Changing a minibinder against a LarC family nickel insertion protein

The target is a LarC family nickel insertion protein from Negativicoccus succinicivorans.

Target sequence: MERALYLDPVSGISGNMFVGVLLDLGVPQIWLINELQKLGLDDYELIFEKVNKRGITATYFNVDVKETTTHRHLPDILTILARADWSGSAKQRAVSIFWSLALAESRAHGIAPEDVHFHEVGAVDCIIDCASIALGLEYLDIDIVLTGPVATGSGTIRAAHGELSVPAPATQFLLQGFPTITGTPDYELTTPTGAAALATFAVPVEKRPSELVIDRVGYGAGTYDLAASNTLGGYYGQLLPVQRWQVPAPYIFGQNP

Starting binder: MEEIVEEFIEENKDDLDSFFDFDYYQKFLEKLKKKYPGVTDEEAHRLWREVLRIAIIRLRGRR

Computed backbone of the complex, before any changes:
Amino acid sequence: MERALYLDPVSGISGNMFVGVLLDLGVPQIWLINELQKLGLDDYELIFEKVNKRGITATYFNVDVKETTTHRHLPDILTILARADWSGSAKQRAVSIFWSLALAESRAHGIAPEDVHFHEVGAVDCIIDCASIALGLEYLDIDIVLTGPVATGSGTIRAAHGELSVPAPATQFLLQGFPTITGTPDYELTTPTGAAALATFAVPVEKRPSELVIDRVGYGAGTYDLAASNTLGGYYGQLLPVQRWQVPAPYIFGQNP
Amino acid sequence: MEEIVEEFIEENKDDLDSFFDFDYYQKFLEKLKKKYPGVTDEEAHRLWREVLRIAIIRLRGRR
Repeated sequence: MERALYLDPVSGISGNMFVGVLLDLGVPQIWLINELQKLGLDDYELIFEKVNKRGITATYFNVDVKETTTHRHLPDILTILARADWSGSAKQRAVSIFWSLALAESRAHGIAPEDVHFHEVGAVDCIIDCASIALGLEYLDIDIVLTGPVATGSGTIRAAHGELSVPAPATQFLLQGFPTITGTPDYELTTPTGAAALATFAVPVEKRPSELVIDRVGYGAGTYDLAASNTLGGYYGQLLPVQRWQVPAPYIFGQNP
Repeated sequence: MEEIVEEFIEENKDDLDSFFDFDYYQKFLEKLKKKYPGVTDEEAHRLWREVLRIAIIRLRGRR
């Protein structure tokens, strides 16, 4: 049996929504704070809130980043992650999300992966989100992540460098091989960081498997105020092997011929 | 094509926690393009992500 997490991104997925699910499933806030301090970053504050989104109580996680002029390229970020005093597997999980994101951005912009850089506020929120996802998956000892179809959004959004299509090109590249649905138009329901986490860890499935014996359910809140709840559902438990009931009908009737 | 992933992991099994280093990515690309000269960037990126995924699994097995 494998320890599994099924994600239900019918309202999309972002890095902070994924972390919200993991916190709601029982990753301790104080433990996470202490592990994140091992990155040696101090230009942020963490927000942890219980919120209600259209009748669903969820955990809201966010990173409040201080203003900075620091620019970071992919190698700088990988060095920060590599120095953290974490298990090899936790460190590799965090590194792998950034590789997925950087390769998608490399393709989107036609640049080498080492030249991909993260403009806004030195990428601190992205580093913290990806690190928190990696640490949370390690804490819960998750062997396999499954995802249902992913809501992307549609239309355009205003970003720092002008209007961007939704989903962004990097998000589209990351979601290749995943069933998608449009979801609410004019919202970026799935972000590049959220898509990178799925591309790194998740196996796409049509729906939650009946073989998943659910131990706990958790909800991560998104930032949008939508007509629907705007939450990410996470179903944590054990994924049973496919086992067939083996009692033939003649034996059920119990009468030895 | 996917067999190259396992070959690369085995060739570098003592360095799995160092795959953040771009030298390993370039080493993988050289191996891949030598064996499959027509490989696309998209295929190469997918296979590199598979290398990283297997590295996670192997490192978890050492815990």

All structures and binding effects described here are predicted by computer, not measured.

1. The starting binder is the first template, the design each step must beat. In its third helix, Leu52 rests on target Ser96 and Trp99, and Ile56 on target Gln92 and Arg93. Does p.Leu52Ile + p.Ile56Val weaken predicted binding? Yes, severely, and no reliable bound arrangement emerges. Both new side chains branch next to the backbone and may fit poorly, but this step cannot separate their effects.

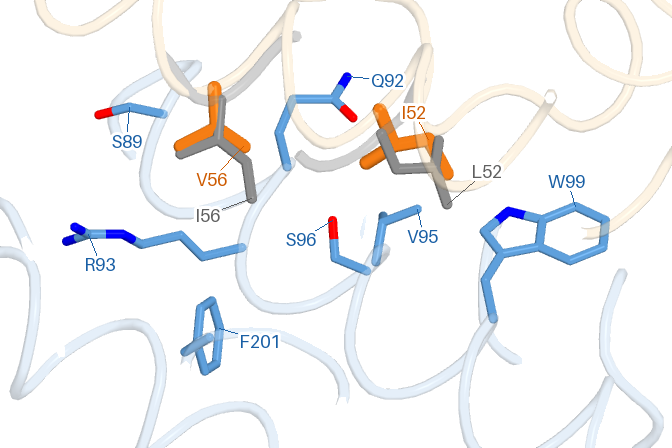
Binder p.Leu52Ile + p.Ile56Val near target Gln92, Arg93, Ser96 and Trp99, with old side chains gray, new ones orange and target residues blue. In every panel, a dashed line is a polar contact in that particular model; the description keeps to bonds found in a majority of the models.

2. If we introduce p.Phe22Leu, replacing a second-helix ring that touches target Leu74, Pro75, Trp99 and Glu114, should we expect the binder to improve? Yes, improvement is expected. Leucine keeps target Pro75 and Trp99 and reaches Leu78, perhaps fitting this hydrophobic patch better than a rigid ring. This design becomes the template.

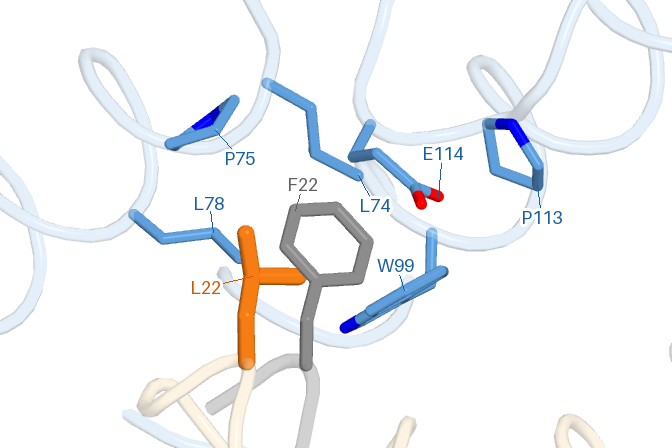
Binder p.Phe22Leu beside target Pro75, Leu78 and Trp99.

3. Does p.Trp48Tyr, at a third-helix position lying against target Trp99, reduce modelled binding? Yes, greatly. Tyrosine still touches that tryptophan, but its smaller, more polar ring probably covers it less well. The template keeps Trp48.

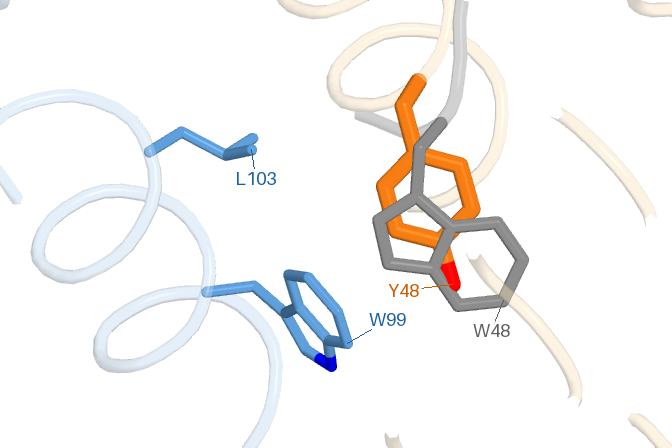
Binder p.Trp48Tyr with target Trp99 and Leu103.

4. Binder Gln26, in the second helix, hydrogen-bonds to target Glu114, while His45, in the third, touches target Leu103 and Pro113. Is the predicted effect of p.Gln26His + p.His45Asp on affinity positive, negative or null? Positive. His26 preserves the hydrogen bond, and Asp45 retains only the Leu103 contact. Aspartate may suit the positive charge of nearby target Arg107, but the contacts establish neither a cause nor which change matters. Both enter the template.

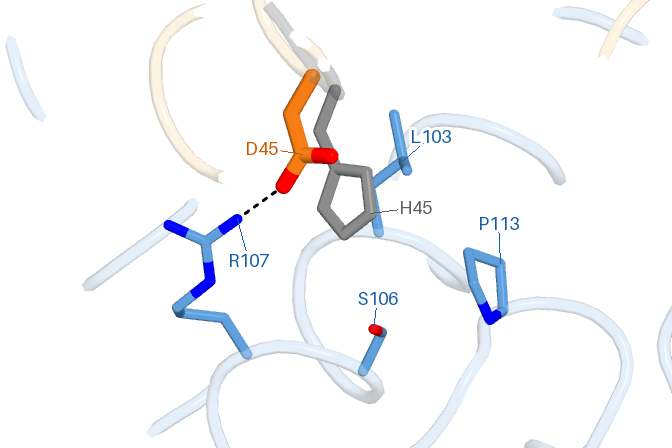
Binder p.His45Asp near target Leu103, Arg107 and Pro113.

5. Does p.Arg60Met, replacing a third-helix arginine that forms salt bridges with target Asp141 and Asp143, weaken computed binding? Yes, by a wide margin. Methionine merely leans on target Arg93. Losing the charge pairs apparently outweighs any relief from repulsion between the two arginines, so Arg60 stays.

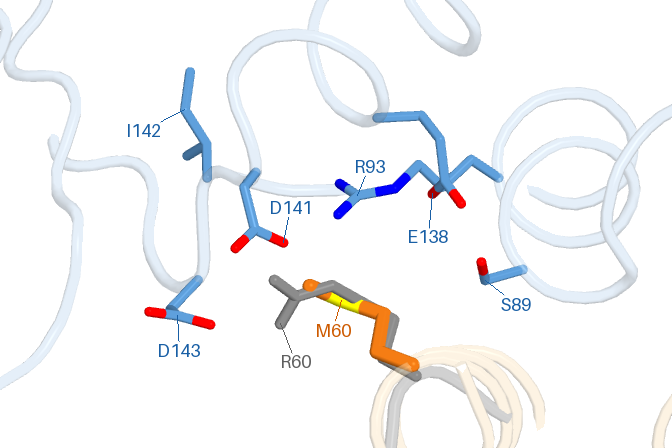
Binder p.Arg60Met among target Arg93, Asp141 and Asp143.

6. In the binder's third helix, Glu42 touches target Arg107, and Ile56 meets target Gln92 and Arg93. With p.Glu42Gln + p.Ile56Val, should we expect improvement? No, expect no meaningful change. Valine keeps both partners. Gln42 leaves the arginine, but binder Asp41 forms a salt bridge to it, possibly compensating. Valine's apparent tolerance here makes p.Leu52Ile the likelier problem in step 1. The template stands.

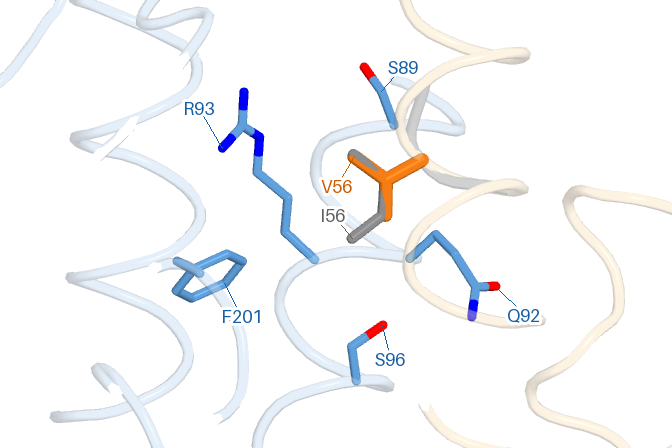
Binder p.Ile56Val beside target Gln92 and Arg93.

7. Binder loop residue Phe20 touches target Ala82, and third-helix Leu59 lies over target Gly88, Ser89 and Gln92. Does p.Phe20Leu + p.Leu59Phe reduce predicted binding? Yes, it does. Leu20 adds target Lys91, Gln92 and Val95, and Phe59 keeps the old partners, yet binder Leu22 loses target Pro75. The interface may shift unfavorably despite the added contacts. Neither change is kept.

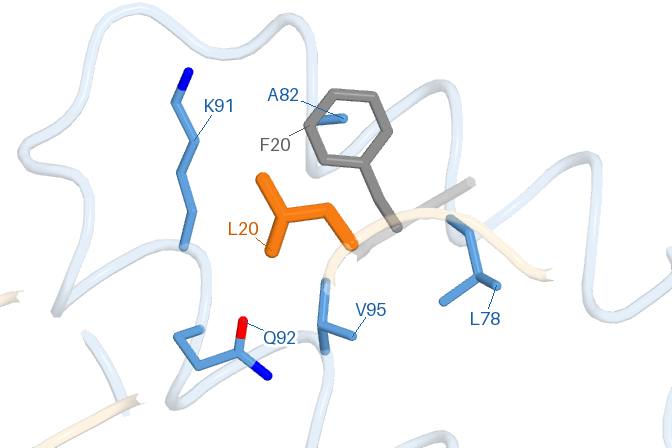
Binder p.Phe20Leu near target Ala82, Lys91, Gln92 and Val95.

8. Near the end of the binder's third helix, Arg60 pairs with target Asp141 and Asp143, while Arg62 has no stable partner. Is the modelled effect of p.Arg60Lys + p.Arg62Gln positive, negative or null? Essentially null. Lysine maintains both salt bridges, and Gln62 stays off the target. Positive charge therefore seems more important than arginine's particular shape. The template is unchanged.

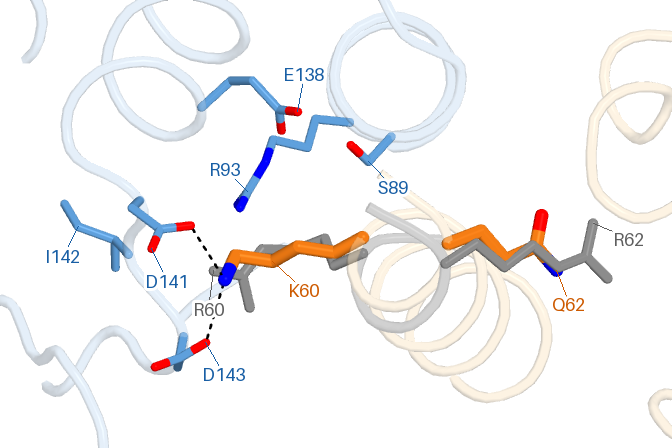
Binder p.Arg60Lys + p.Arg62Gln, shown with target Glu138, Asp141 and Asp143.

9. Does p.Arg60Gln, putting a neutral amide in place of the binder's link to those same target aspartates, weaken predicted binding? Yes. Glutamine only grazes the target and forms no salt bridge. Together with the methionine and lysine results, this suggests that polarity cannot substitute for charge. The template retains arginine.

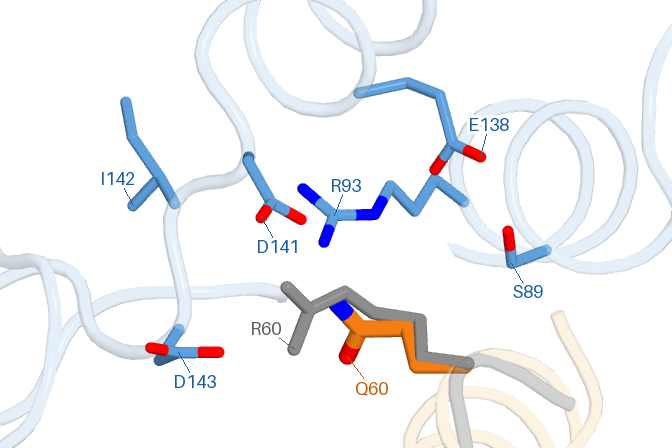
Binder p.Arg60Gln near target Ser89, Arg93, Ile142 and Asp143.

10. Suppose we introduce p.Trp48Leu + p.Leu59Thr, replacing the binder residues that cover target Trp99 and target Gly88, Ser89 and Gln92, respectively. Should we expect improvement? No, expect a decline. Leu48 touches target Leu103 instead of Trp99, and Thr59 reaches only target Ser89. Either smaller side chain could leave too little surface buried, and both are dropped.

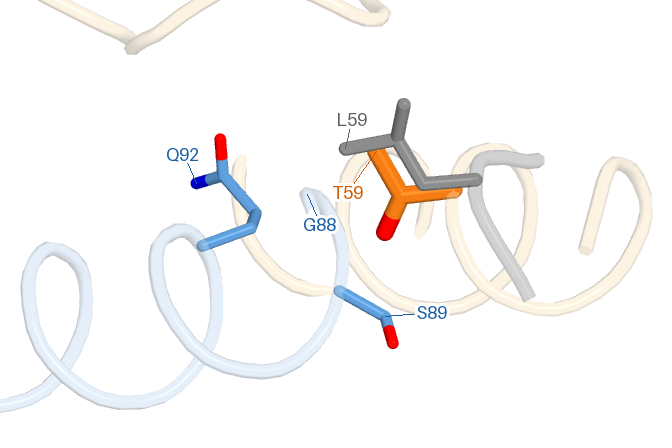
Binder p.Leu59Thr beside target Gly88, Ser89 and Gln92.

11. Binder Ile57, in the third helix, has no lasting target contact, whereas Leu59 meets target Gly88, Ser89 and Gln92. Does p.Ile57Trp + p.Leu59Tyr reduce computed binding? Yes, sharply. Trp57 just brushes target Asp143, Tyr59 loses Ser89, and binder Arg60 loses its hydrogen bond to the backbone of target Asp141. The bulky rings may unsettle this end of the helix. The template stands.

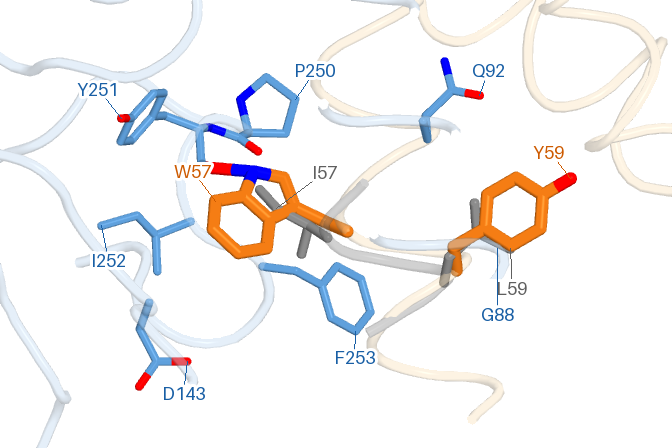
Binder p.Ile57Trp + p.Leu59Tyr with target Gly88, Gln92 and Asp143.

12. Neither binder Ser18, in a loop, nor Gly61, in the third helix, steadily touches the target. Is the expected effect of p.Ser18Lys + p.Gly61Ala positive, negative or null? Positive. The new residues also stay clear, but binder Asp17 now meets target Gly88 and Arg60 gains a salt bridge to target Glu138, while some packing is lost elsewhere. Alanine favors helices more than glycine does and may steady this segment, though neither change is tested alone. Both join the template.

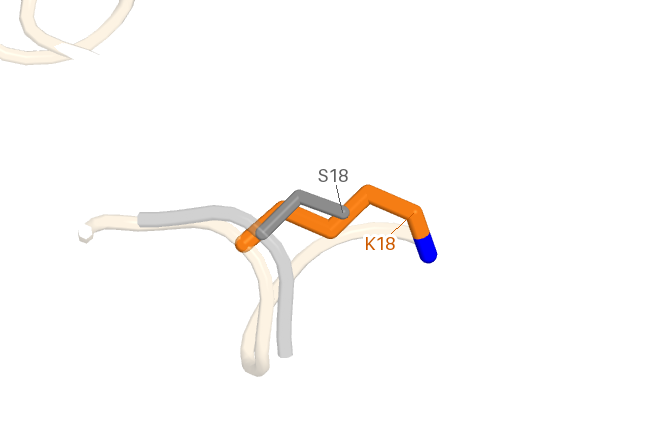
Binder p.Ser18Lys, with no target residue close enough to draw.

13. Binder Phe20 now touches target Ala82 and Lys91, and Ile56 still meets target Gln92 and Arg93. Does p.Phe20Pro + p.Ile56Leu weaken modelled binding? Yes, it does. Pro20 reaches only target Val95, and although Leu56 adds target Ser89, binder Arg60 loses target Glu138. Proline may distort the loop, or leucine may nudge the helix. Neither is carried forward.

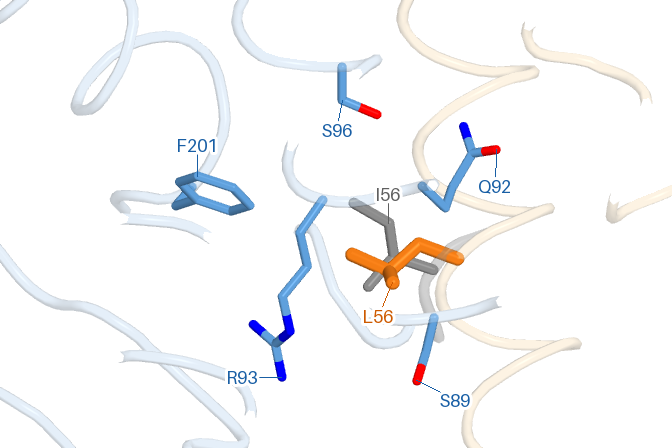
Binder p.Ile56Leu near target Ser89, Gln92 and Arg93.

14. Binder loop residue Leu16 skims target Gln92, while Leu52 sits on target Ser96 and Trp99. If we introduce p.Leu16Gly + p.Leu52Met, should the binder improve? No, a decline is predicted. Methionine keeps both partners, but Gly16 makes no steady contact, and binder Phe19 replaces Phe20 against target Ala82 and Lys91. Glycine may loosen the loop, although methionine could also contribute. The template keeps both leucines.

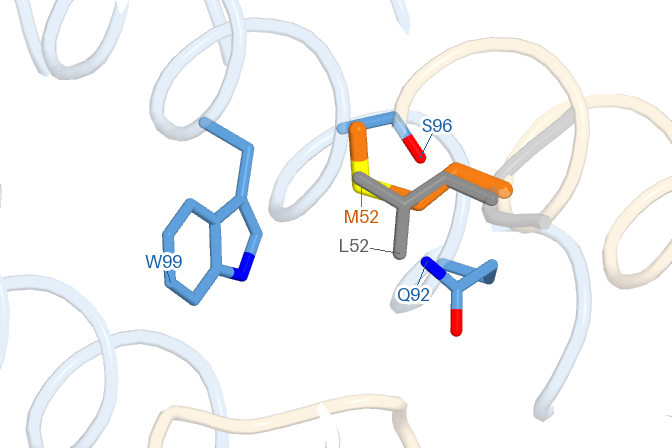
Binder p.Leu52Met with target Gln92, Ser96 and Trp99.

15. Binder Tyr25, in the second helix, rests on target Trp99 and Pro113, and terminal Arg63 forms salt bridges with target Glu138 and Asp141. Does p.Tyr25Phe + p.Arg63Asn reduce predicted binding? Yes, heavily. Phenylalanine preserves the ring contacts, while asparagine trades both salt bridges for a hydrogen bond to target Ser89. The lost charge is the likelier cause, though the missing hydroxyl may matter too. Both changes are discarded.

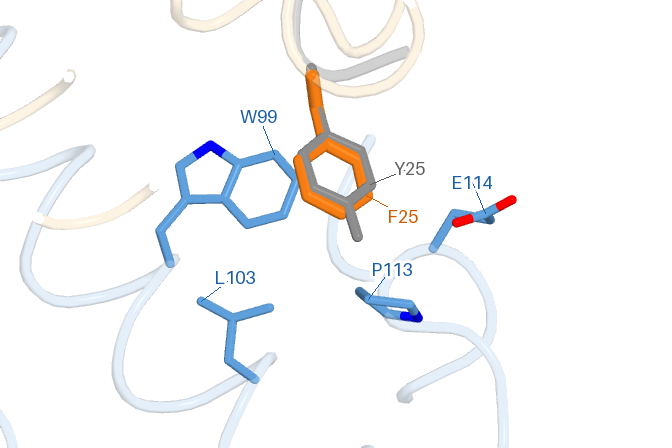
Binder p.Tyr25Phe against target Trp99 and Pro113.

16. Binder Lys35 and Glu50, in the second and third helices, lack steady target contacts. Is the computed effect of p.Lys35Arg + p.Glu50Met positive, negative or null? Roughly null. Both replacements remain outside the interface, which probably explains why they matter little. The template stands.

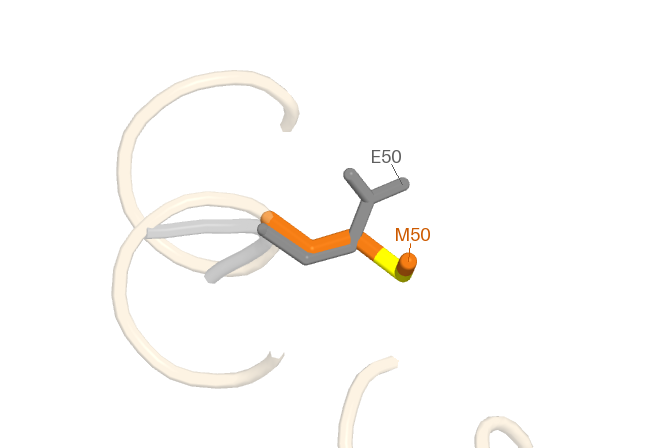
Binder p.Glu50Met, with no target residue near enough to show.

The best design comes from step 12 and carries p.Ser18Lys + p.Phe22Leu + p.Gln26His + p.His45Asp + p.Gly61Ala. It is predicted to bind far better than the starting binder, with a confidently modelled interface.

Final binder: MEEIVEEFIEENKDDLDKFFDLDYYHKFLEKLKKKYPGVTDEEADRLWREVLRIAIIRLRARR

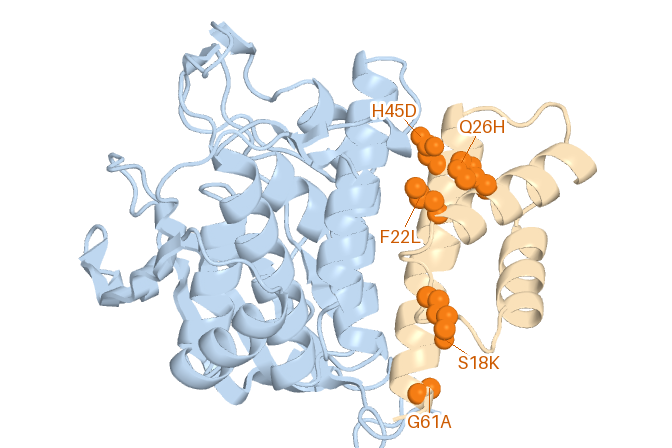
The final complex, with the target pale blue, the binder pale orange and side chains differing from the start as orange spheres.

What does this target want from a binder? The predictions favor hydrophobic cover around target Trp99, supplied by binder Leu22, Tyr25, Trp48 and Leu52. Leucine beats phenylalanine at 22, and tryptophan clearly beats tyrosine at 48. Near target Gln92, they favor aliphatic side chains: isoleucine or valine at binder position 56 and leucine at 59. They also favor positive charge facing target Glu138, Asp141 and Asp143, with arginine or lysine at binder position 60 and probably arginine at 63.

The predictions argue against neutral residues at binder position 60 and smaller ones at 48. Less certainly, because these changes come in pairs, they discourage replacing binder Phe20 or Leu52, placing rings at 57 and 59, and putting glycine or proline in the contacting loop.